The target is an aminoglycoside phosphotransferase domain-containing protein from Penicillium, and the sequence used may represent just one domain of it.

Target sequence: MTKFSSIAENLPDESVREMNFLDSSFFKEPSKSLPTPAQVRALSTDIHANPQPQPVVFEECEVFVKFGPYVTVAEAQCLWMIKRTFGNEIPVPEIFGWRVDEENYVFLYMELIQGQTLQDGWNELDS

Starting binder, an 82-residue minibinder: NKEREKTYKRIIRKLMELIEELIEFLDEEDAEKVKDILDSIEDRINNGEITESDVLFLAMILVPVFVKIRREEKKKKEEEKQ

Computed backbone of the complex, before any changes:
């Protein structure tokens, strides 16, 4: 069995619409809850007018939220896999969970990290 | 610092191994782009030019590669249901 096949068998279930990674640092306090999709959208422009909205930051709880019609849970699964494989050796955001709302827009909730974004990596790949 | 470079080299090798396993699931065009990136990183390793930025870059390449593969898997499953 290849490493990818073994990893793929243990990925978080993509069909779950409200995923909480309870073993993540966010949920060390069990009373905490992730901001709702409605709370996220209230802090951003209308998705229908801007299908690539800027991520939303909740500074009080230190959560970074990436969302939109082109966002998928596969990104969360990959971040989850990287963190489980490499621990703190790689400075990628820890994934806390995801939500899929009634319009099927995906909201990814992750660790707020100063400076670096996935967009910088995307730019290197396109060039 | 040679201790840091040794650590980054080890992490980079693991990331490259994982990305290389994913290449077989990409189409030919994407596979070639990824192979070119891995060759470039290999050259940097051989020249002693590895930094923390290379680690982060590879991790950030892994994400879009993984997402593309999951999309293609979902697309194939939908075609099989027809």

The site takes in helical residues near the target's N-terminus, including Phe4 and Ile7, a helical stretch from Ala74 to Phe86, and another that includes Trp122 and Leu125. Loops contribute further residues, among them Leu11, Glu14, Glu89 to Val92 and Leu118. The starting binder meets this surface with its first and third helices. Nothing here has been measured: all structures and effects on binding are a model's predictions. Each variant is built on, and compared with, the current lead, which at first is the starting design.

The first variant, V67K, changes a valine in the binder's third helix that rests against target Ala74 and Glu75. Predicted affinity is lower. The binder adopts another pose, in which the lysine lies against target Leu11. A long, charged side chain probably suits the original position less well than a compact nonpolar one.

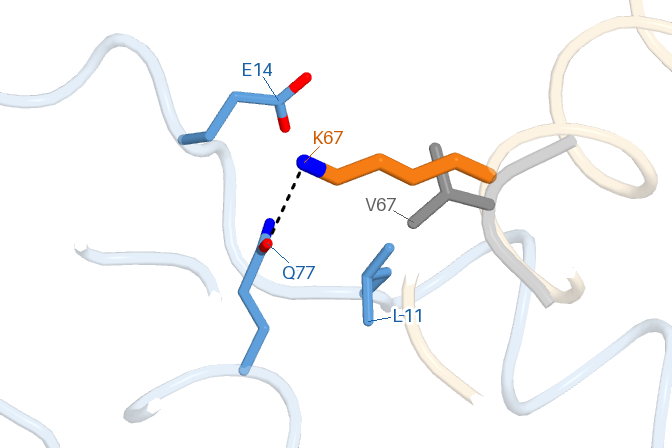
V67K near target Leu11, Glu14 and Gln77, with the old binder laid onto the new pose; in the close-ups, the old side chain is gray, the new one orange and target residues blue. The close-ups each come from a single predicted structure, whose polar contacts are dashed; the text goes by what most predictions agree on, which may be fewer bonds.

The next variant combines V67E, at the same valine, with R70V, which removes an arginine that forms a salt bridge with target Glu14 and touches Ala74. Predicted affinity is much lower. The glutamate hydrogen-bonds to target Thr72 and the backbone of Glu75, but sits near Glu75's negative charge. Binder Val70 only grazes target Phe4, and binder Phe66 loses target Ala74. Charge repulsion and the missing salt bridge may both contribute.

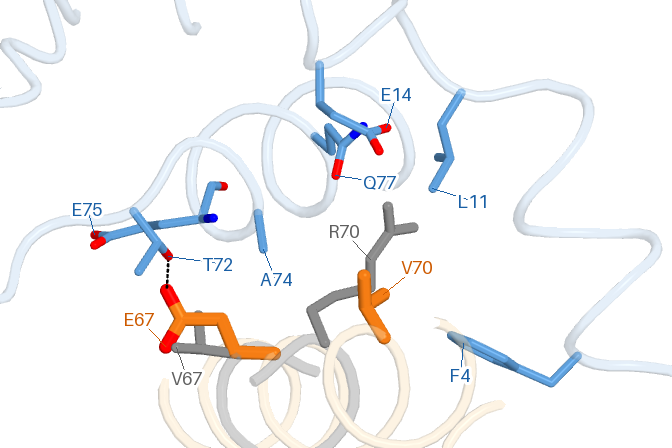
V67E and R70V, shown with target residues including Glu14, Thr72, Ala74 and Glu75.

L62G removes the side chain of a third-helix leucine that lies against target Ile82. The result is a far lower predicted affinity, and the model cannot place the binder reliably. Glycine leaves nothing to cover the isoleucine and tends to destabilize helices, and either effect could explain the loss.

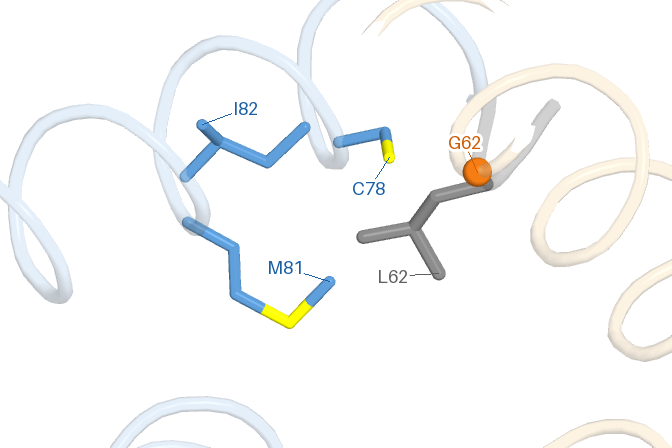
L62G beside target Cys78, Met81 and Ile82.

E52P and E73Q together alter two third-helix glutamates that make only marginal contact, with target Pro91 and Phe4 respectively. This variant has lower predicted affinity. The binder moves, bringing its proline against target Trp122 and Leu125 and its glutamine into a hydrogen bond with target Ser5. Meanwhile, binder Met60 loses target Gly121, and binder Ile61 and Pro64 lose target Leu125. The new contacts apparently do not make up for the old, though neither replacement can be singled out.

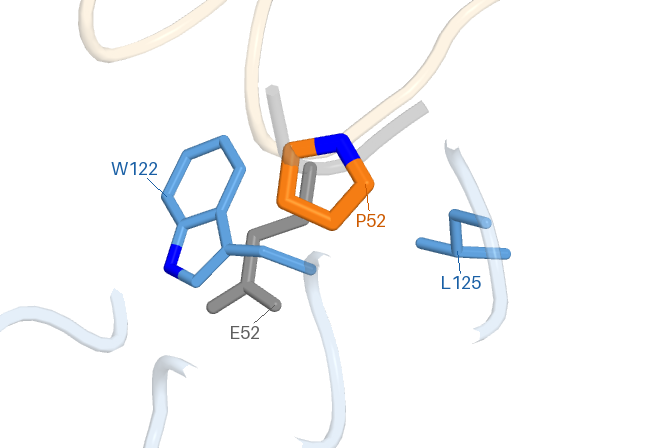
E52P near target Trp122 and Leu125, with the old binder laid onto the new pose.

L62K returns to the leucine that covers target Ile82. Predicted affinity is again much lower, and no dependable binding arrangement emerges. Lysine is well suited to helices, so this result and the glycine one together suggest a need for a hydrophobic side chain here. Burying a charge against isoleucine would be costly.

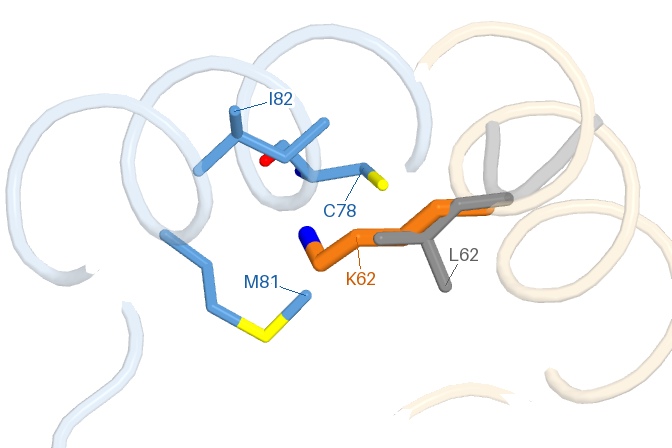
L62K near target Cys78, Met81 and Ile82, with the variant laid onto the earlier design's pose.

Another variant pairs R10E, at a first-helix arginine salt-bridged to target Glu89, with F57W, at a third-helix phenylalanine that just brushes target Glu124. Predicted affinity comes out lower. Binder Glu10 finds no lasting partner, the tryptophan still only brushes target Glu124, and binder Pro64 loses target Leu125. Reversing the charge that faces an acidic residue is a plausible cause, but the two replacements are not tested separately.

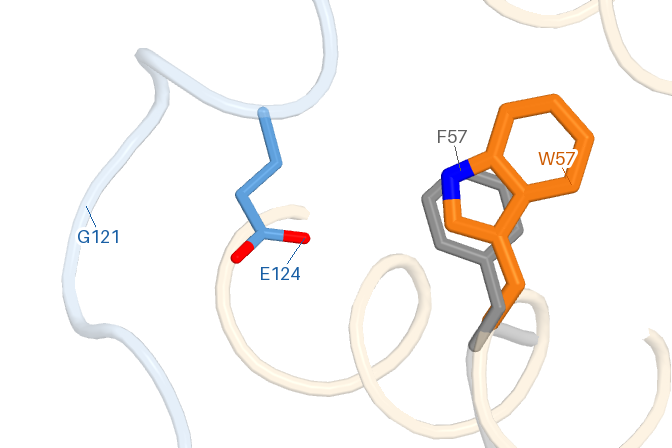
F57W beside target Gly121 and Glu124.

L18M changes a first-helix leucine that has only a glancing contact with target Ile7. Predicted affinity is higher, and this variant becomes the current lead. The methionine settles against target Met81 and Phe86, while binder Val55 gains a contact with target Pro91. Longer and more flexible than leucine, methionine probably reaches a hydrophobic patch that the branched side chain leaves uncovered.

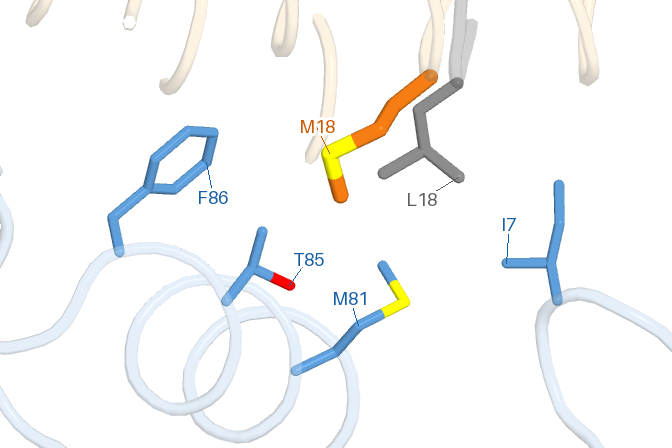
L18M among target Ile7, Met81, Thr85 and Phe86.

E21Q neutralizes a first-helix glutamate that, in the new lead, rests on target Ile7. Predicted affinity is essentially unchanged, and the replacement is not adopted. The glutamine makes only faint contact with the isoleucine, and binder Val55 loses target Pro91. Neither these contacts nor the charge appears to count for much.

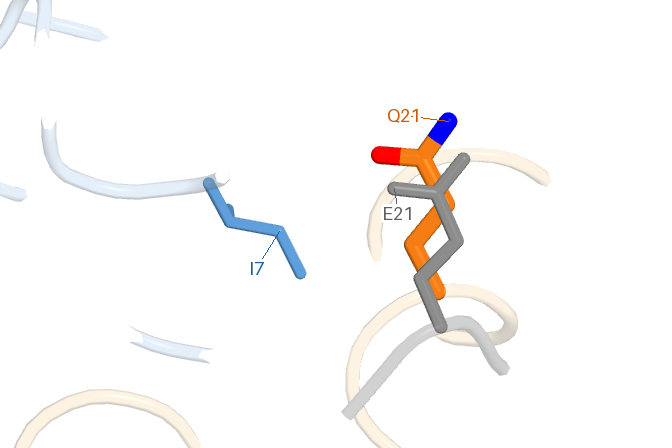
E21Q next to target Ile7.

V63T puts a hydroxyl in place of one methyl group on a third-helix valine that contacts target Glu75 and Cys78. Predicted affinity is far lower. The binder is displaced, and the threonine meets target Gln77 instead. Binder Glu21 gains a salt bridge to target Lys3 and a contact with Phe4, and binder Glu52 reaches target Leu118. However, binder Leu15 loses target Ile90, and binder Met18 loses both its partners. Since threonine is nearly the same size as valine, polarity is the likely problem.

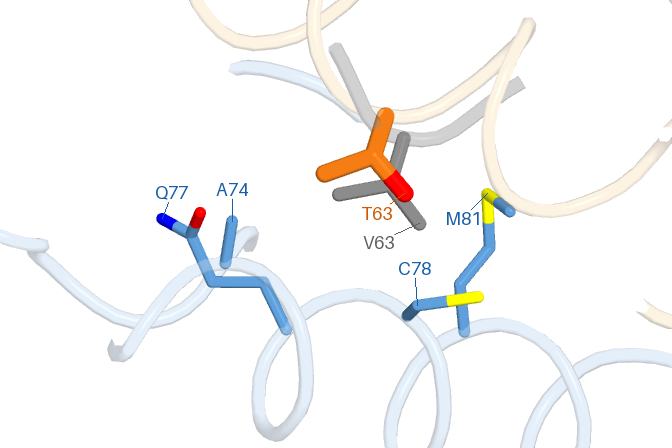
V63T near target Ala74, Gln77, Cys78 and Met81, with the old binder laid onto the new pose.

The next variant combines E21Q, at the glutamate beside target Ile7, with F66N, at a third-helix phenylalanine surrounded by target Phe4, Leu11, Ala74 and Cys78. Predicted affinity is much lower, and the binder's position becomes uncertain. Because E21Q alone makes little difference, F66N is the probable cause. A small polar amide cannot stand in for a ring that bridges nonpolar residues from two parts of the target.

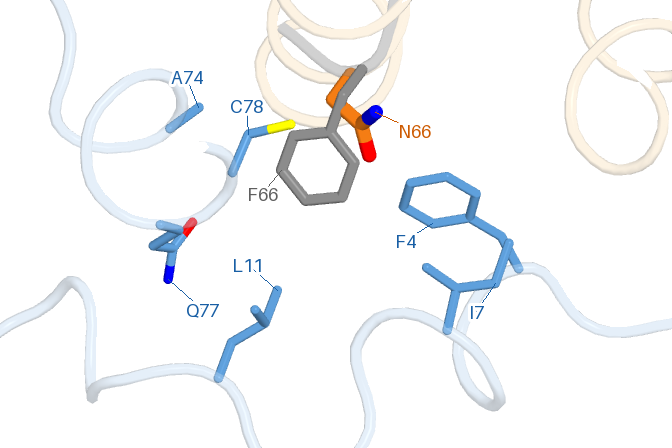
F66N among target residues including Phe4, Leu11, Ala74 and Cys78, with the variant laid onto the earlier design's pose.

M18Q replaces the methionine lying against target Met81 and Phe86, and is accompanied by E73Q, at the glutamate on the fringe of target Phe4. The pair gives a much lower predicted affinity. Neither glutamine holds a contact, the binder slips, and its Val55 and Met60 lose target Pro91 and Leu118 respectively. Glutamine has roughly methionine's reach but is polar, which would suit this patch poorly, although a contribution from E73Q cannot be excluded.

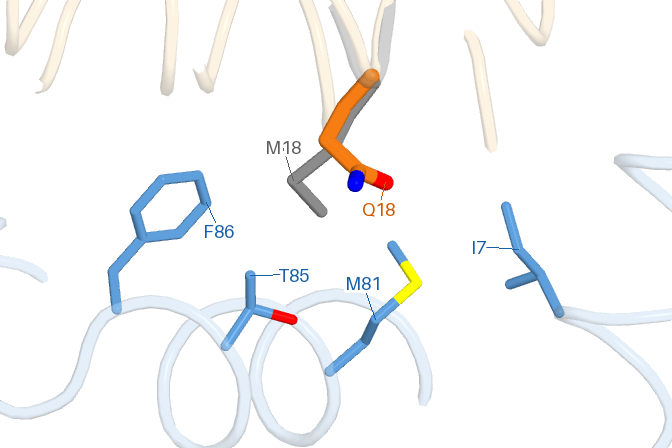
M18Q with target Ile7, Met81, Thr85 and Phe86.

E21Q, at the glutamate resting on target Ile7, is next paired with M60S, which shortens a third-helix methionine touching target Gln116, Leu118 and Gly121. Predicted affinity is higher, and both replacements pass into the current lead. The serine retains target Leu118 and hydrogen-bonds to the backbone of Gly121, and the two backbones also form a hydrogen bond. Binder Phe25 gains target Ile7, which binder Gln21 only skims, and second-helix Asp30 and Lys33 now reach target Trp122. As E21Q is neutral alone, M60S probably accounts for the gain, its small polar side chain allowing a closer approach to the exposed backbone at the target's glycine.

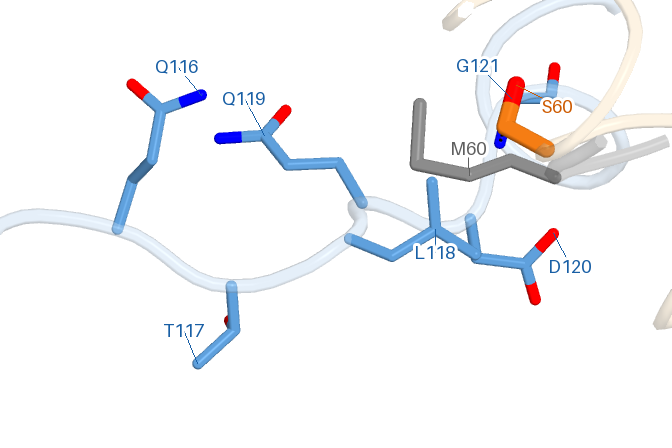
M60S alongside the target segment from Gln116 to Gly121.

L56R introduces a charge at a third-helix leucine that leans on target Pro91. Predicted affinity stays about level, so the lead is retained. The arginine preserves the proline contact and adds a hydrogen bond to target Gln116. Its aliphatic stem seems to substitute for leucine, while the hydrogen bond may do little more than replace bonds to water.

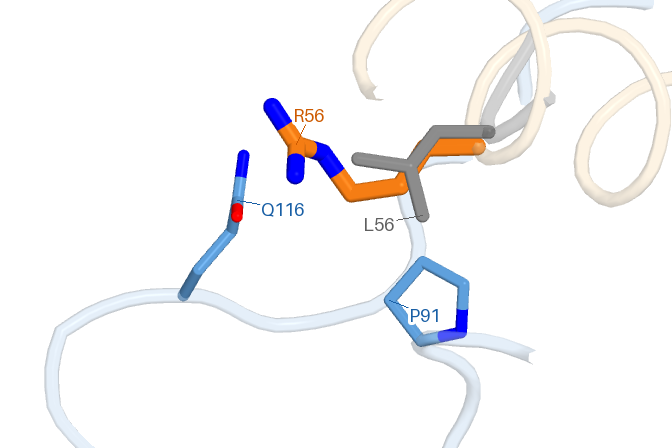
L56R with target Pro91 and Gln116.

V67E is now made alone, at the valine against target Ala74 and Glu75. It yields a lower predicted affinity. The glutamate keeps both contacts and hydrogen-bonds to target Thr72, but brings its charge close to that of Glu75. Binder Leu62 gains target Cys78, whereas binder Lys33 and Ile61 lose target Trp122 and binder Ser60 loses its backbone-to-backbone bond. Repulsion probably contributes, yet lysine also lowers predicted affinity here, which points to a preference for an uncharged side chain. The larger loss alongside R70V, though on an earlier lead, suggests that binder Arg70 matters too.

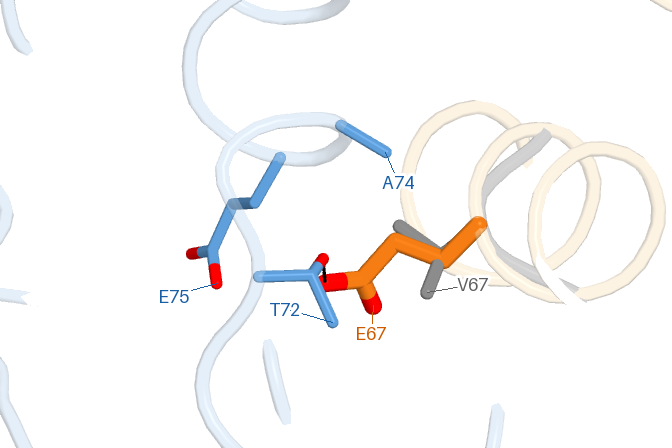
V67E beside target Thr72, Ala74 and Glu75.

K74R exchanges a third-helix lysine that forms a salt bridge with target Glu14. There is no appreciable change in predicted affinity, and the lysine stays. Arginine makes the same salt bridge, although binder Ser60 loses its backbone-to-backbone bond and binder Pro64 loses target Asp120. Either positive side chain appears to serve.

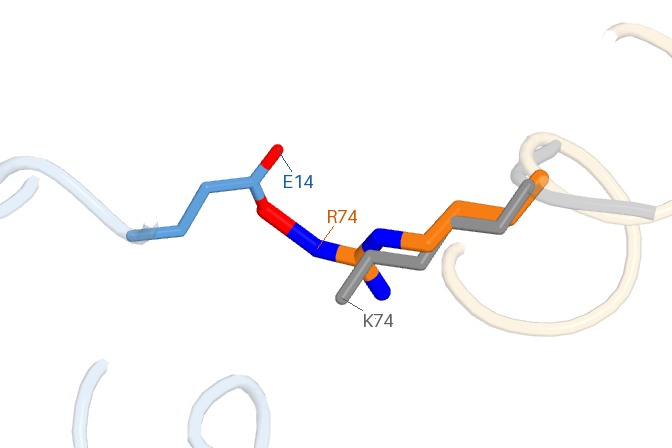
K74R facing target Glu14.

V63T is repeated on the current lead, where the valine contacts target Cys78. Once more, predicted affinity is far lower. The binder takes up another orientation, with the threonine against target Gln77. The same response in two backgrounds strengthens the inference that this position needs to be nonpolar.

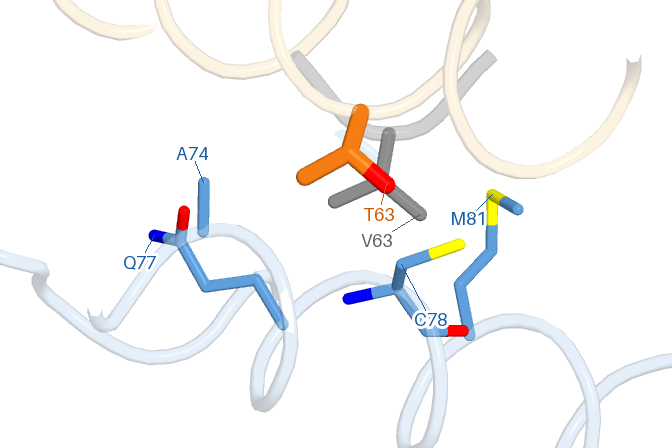
V63T with target Ala74, Gln77, Cys78 and Met81, the old binder being laid onto the new pose.

L22Y places an aromatic ring at a first-helix leucine that sits against target Phe4. A much lower predicted affinity results. The tyrosine still touches the phenylalanine, but the binder as a whole is repositioned. The larger ring or its hydroxyl may not fit the original interface, though the contact alone does not explain the loss.

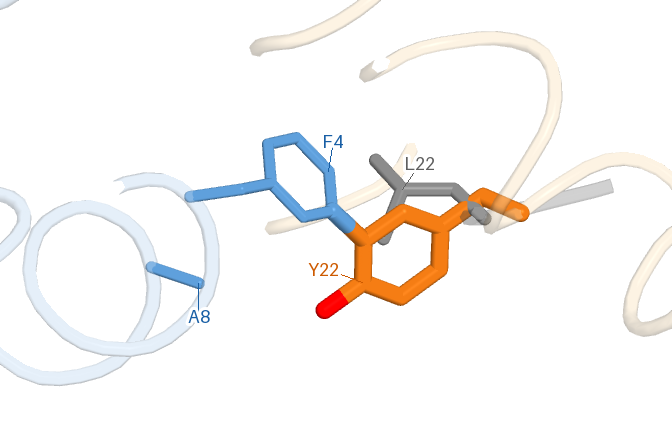
L22Y near target Phe4 and Ala8, with the old binder laid onto the new pose.

L56M, at the leucine on target Pro91, is combined with V67E, at the valine on target Ala74 and Glu75. Predicted affinity is lower, and the lead is kept. The methionine spreads across target Pro91, Val92 and Leu118, while the glutamate again bonds to target Thr72 and sits near Glu75's charge. Binder Leu62 gains target Cys78, but binder Ser60 loses its backbone-to-backbone bond and binder Pro64 loses target Asp120. The outcome resembles that of V67E alone, so the methionine's wider contact seems not to compensate.

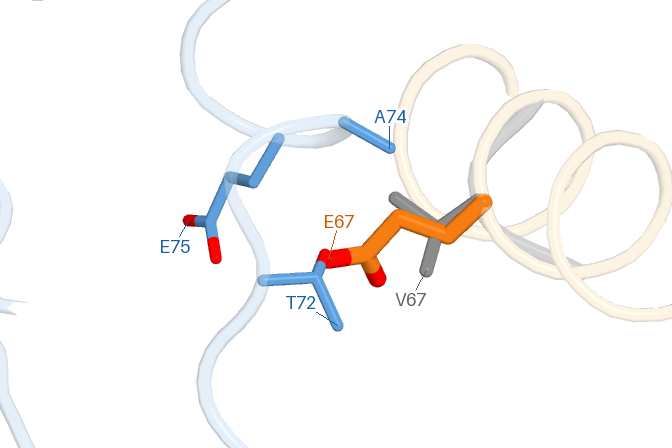
V67E in the variant that also carries L56M, with target Thr72, Ala74 and Glu75.

The best design overall carries L18M, E21Q and M60S. Its predicted affinity is far higher than that of the starting design, and its interface is modelled with confidence.

Final binder: NKEREKTYKRIIRKLMEMIEQLIEFLDEEDAEKVKDILDSIEDRINNGEITESDVLFLASILVPVFVKIRREEKKKKEEEKQ

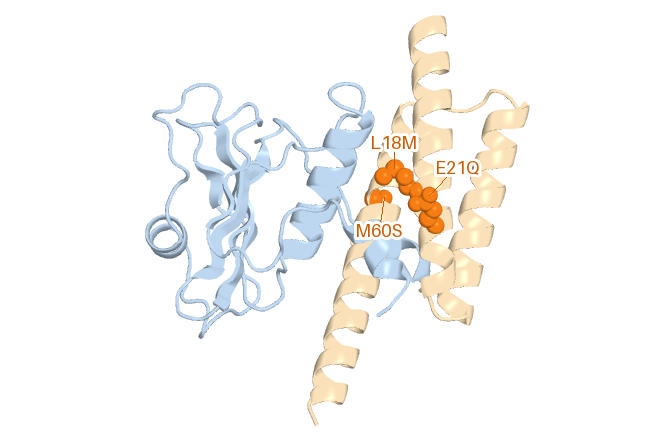
The whole final complex, with the target pale blue, the binder pale orange and the side chains that differ from the start as orange spheres.

Against this target, the predictions favor a closely fitted hydrophobic center. Binder Leu62 covers target Ile82, binder Val63 meets target Cys78, and binder Phe66 spans target Phe4, Leu11, Ala74, Cys78 and Met81. All three appear to need nonpolar side chains, and even threonine is too polar at position 63. The first helix extends this surface with a flexible methionine at position 18, against target Met81 and Phe86, and a leucine rather than tyrosine at position 22, against target Phe4. Position 67 does best with a compact, uncharged residue such as valine.

Polar groups are favored where they have suitable partners. A small serine at binder position 60 bonds to the backbone of target Gly121, in an arrangement that also brings the second helix against target Trp122. Positive side chains are best retained at binder position 10, facing target Glu89, and at positions 70 and 74, facing target Glu14, although the evidence for 10 and 70 comes from paired replacements. Positions 21 and 56 allow some freedom. The changes to avoid are those that empty or add polarity to the hydrophobic center, enlarge position 22, or put a charge at position 67, even when they offer a new hydrogen bond.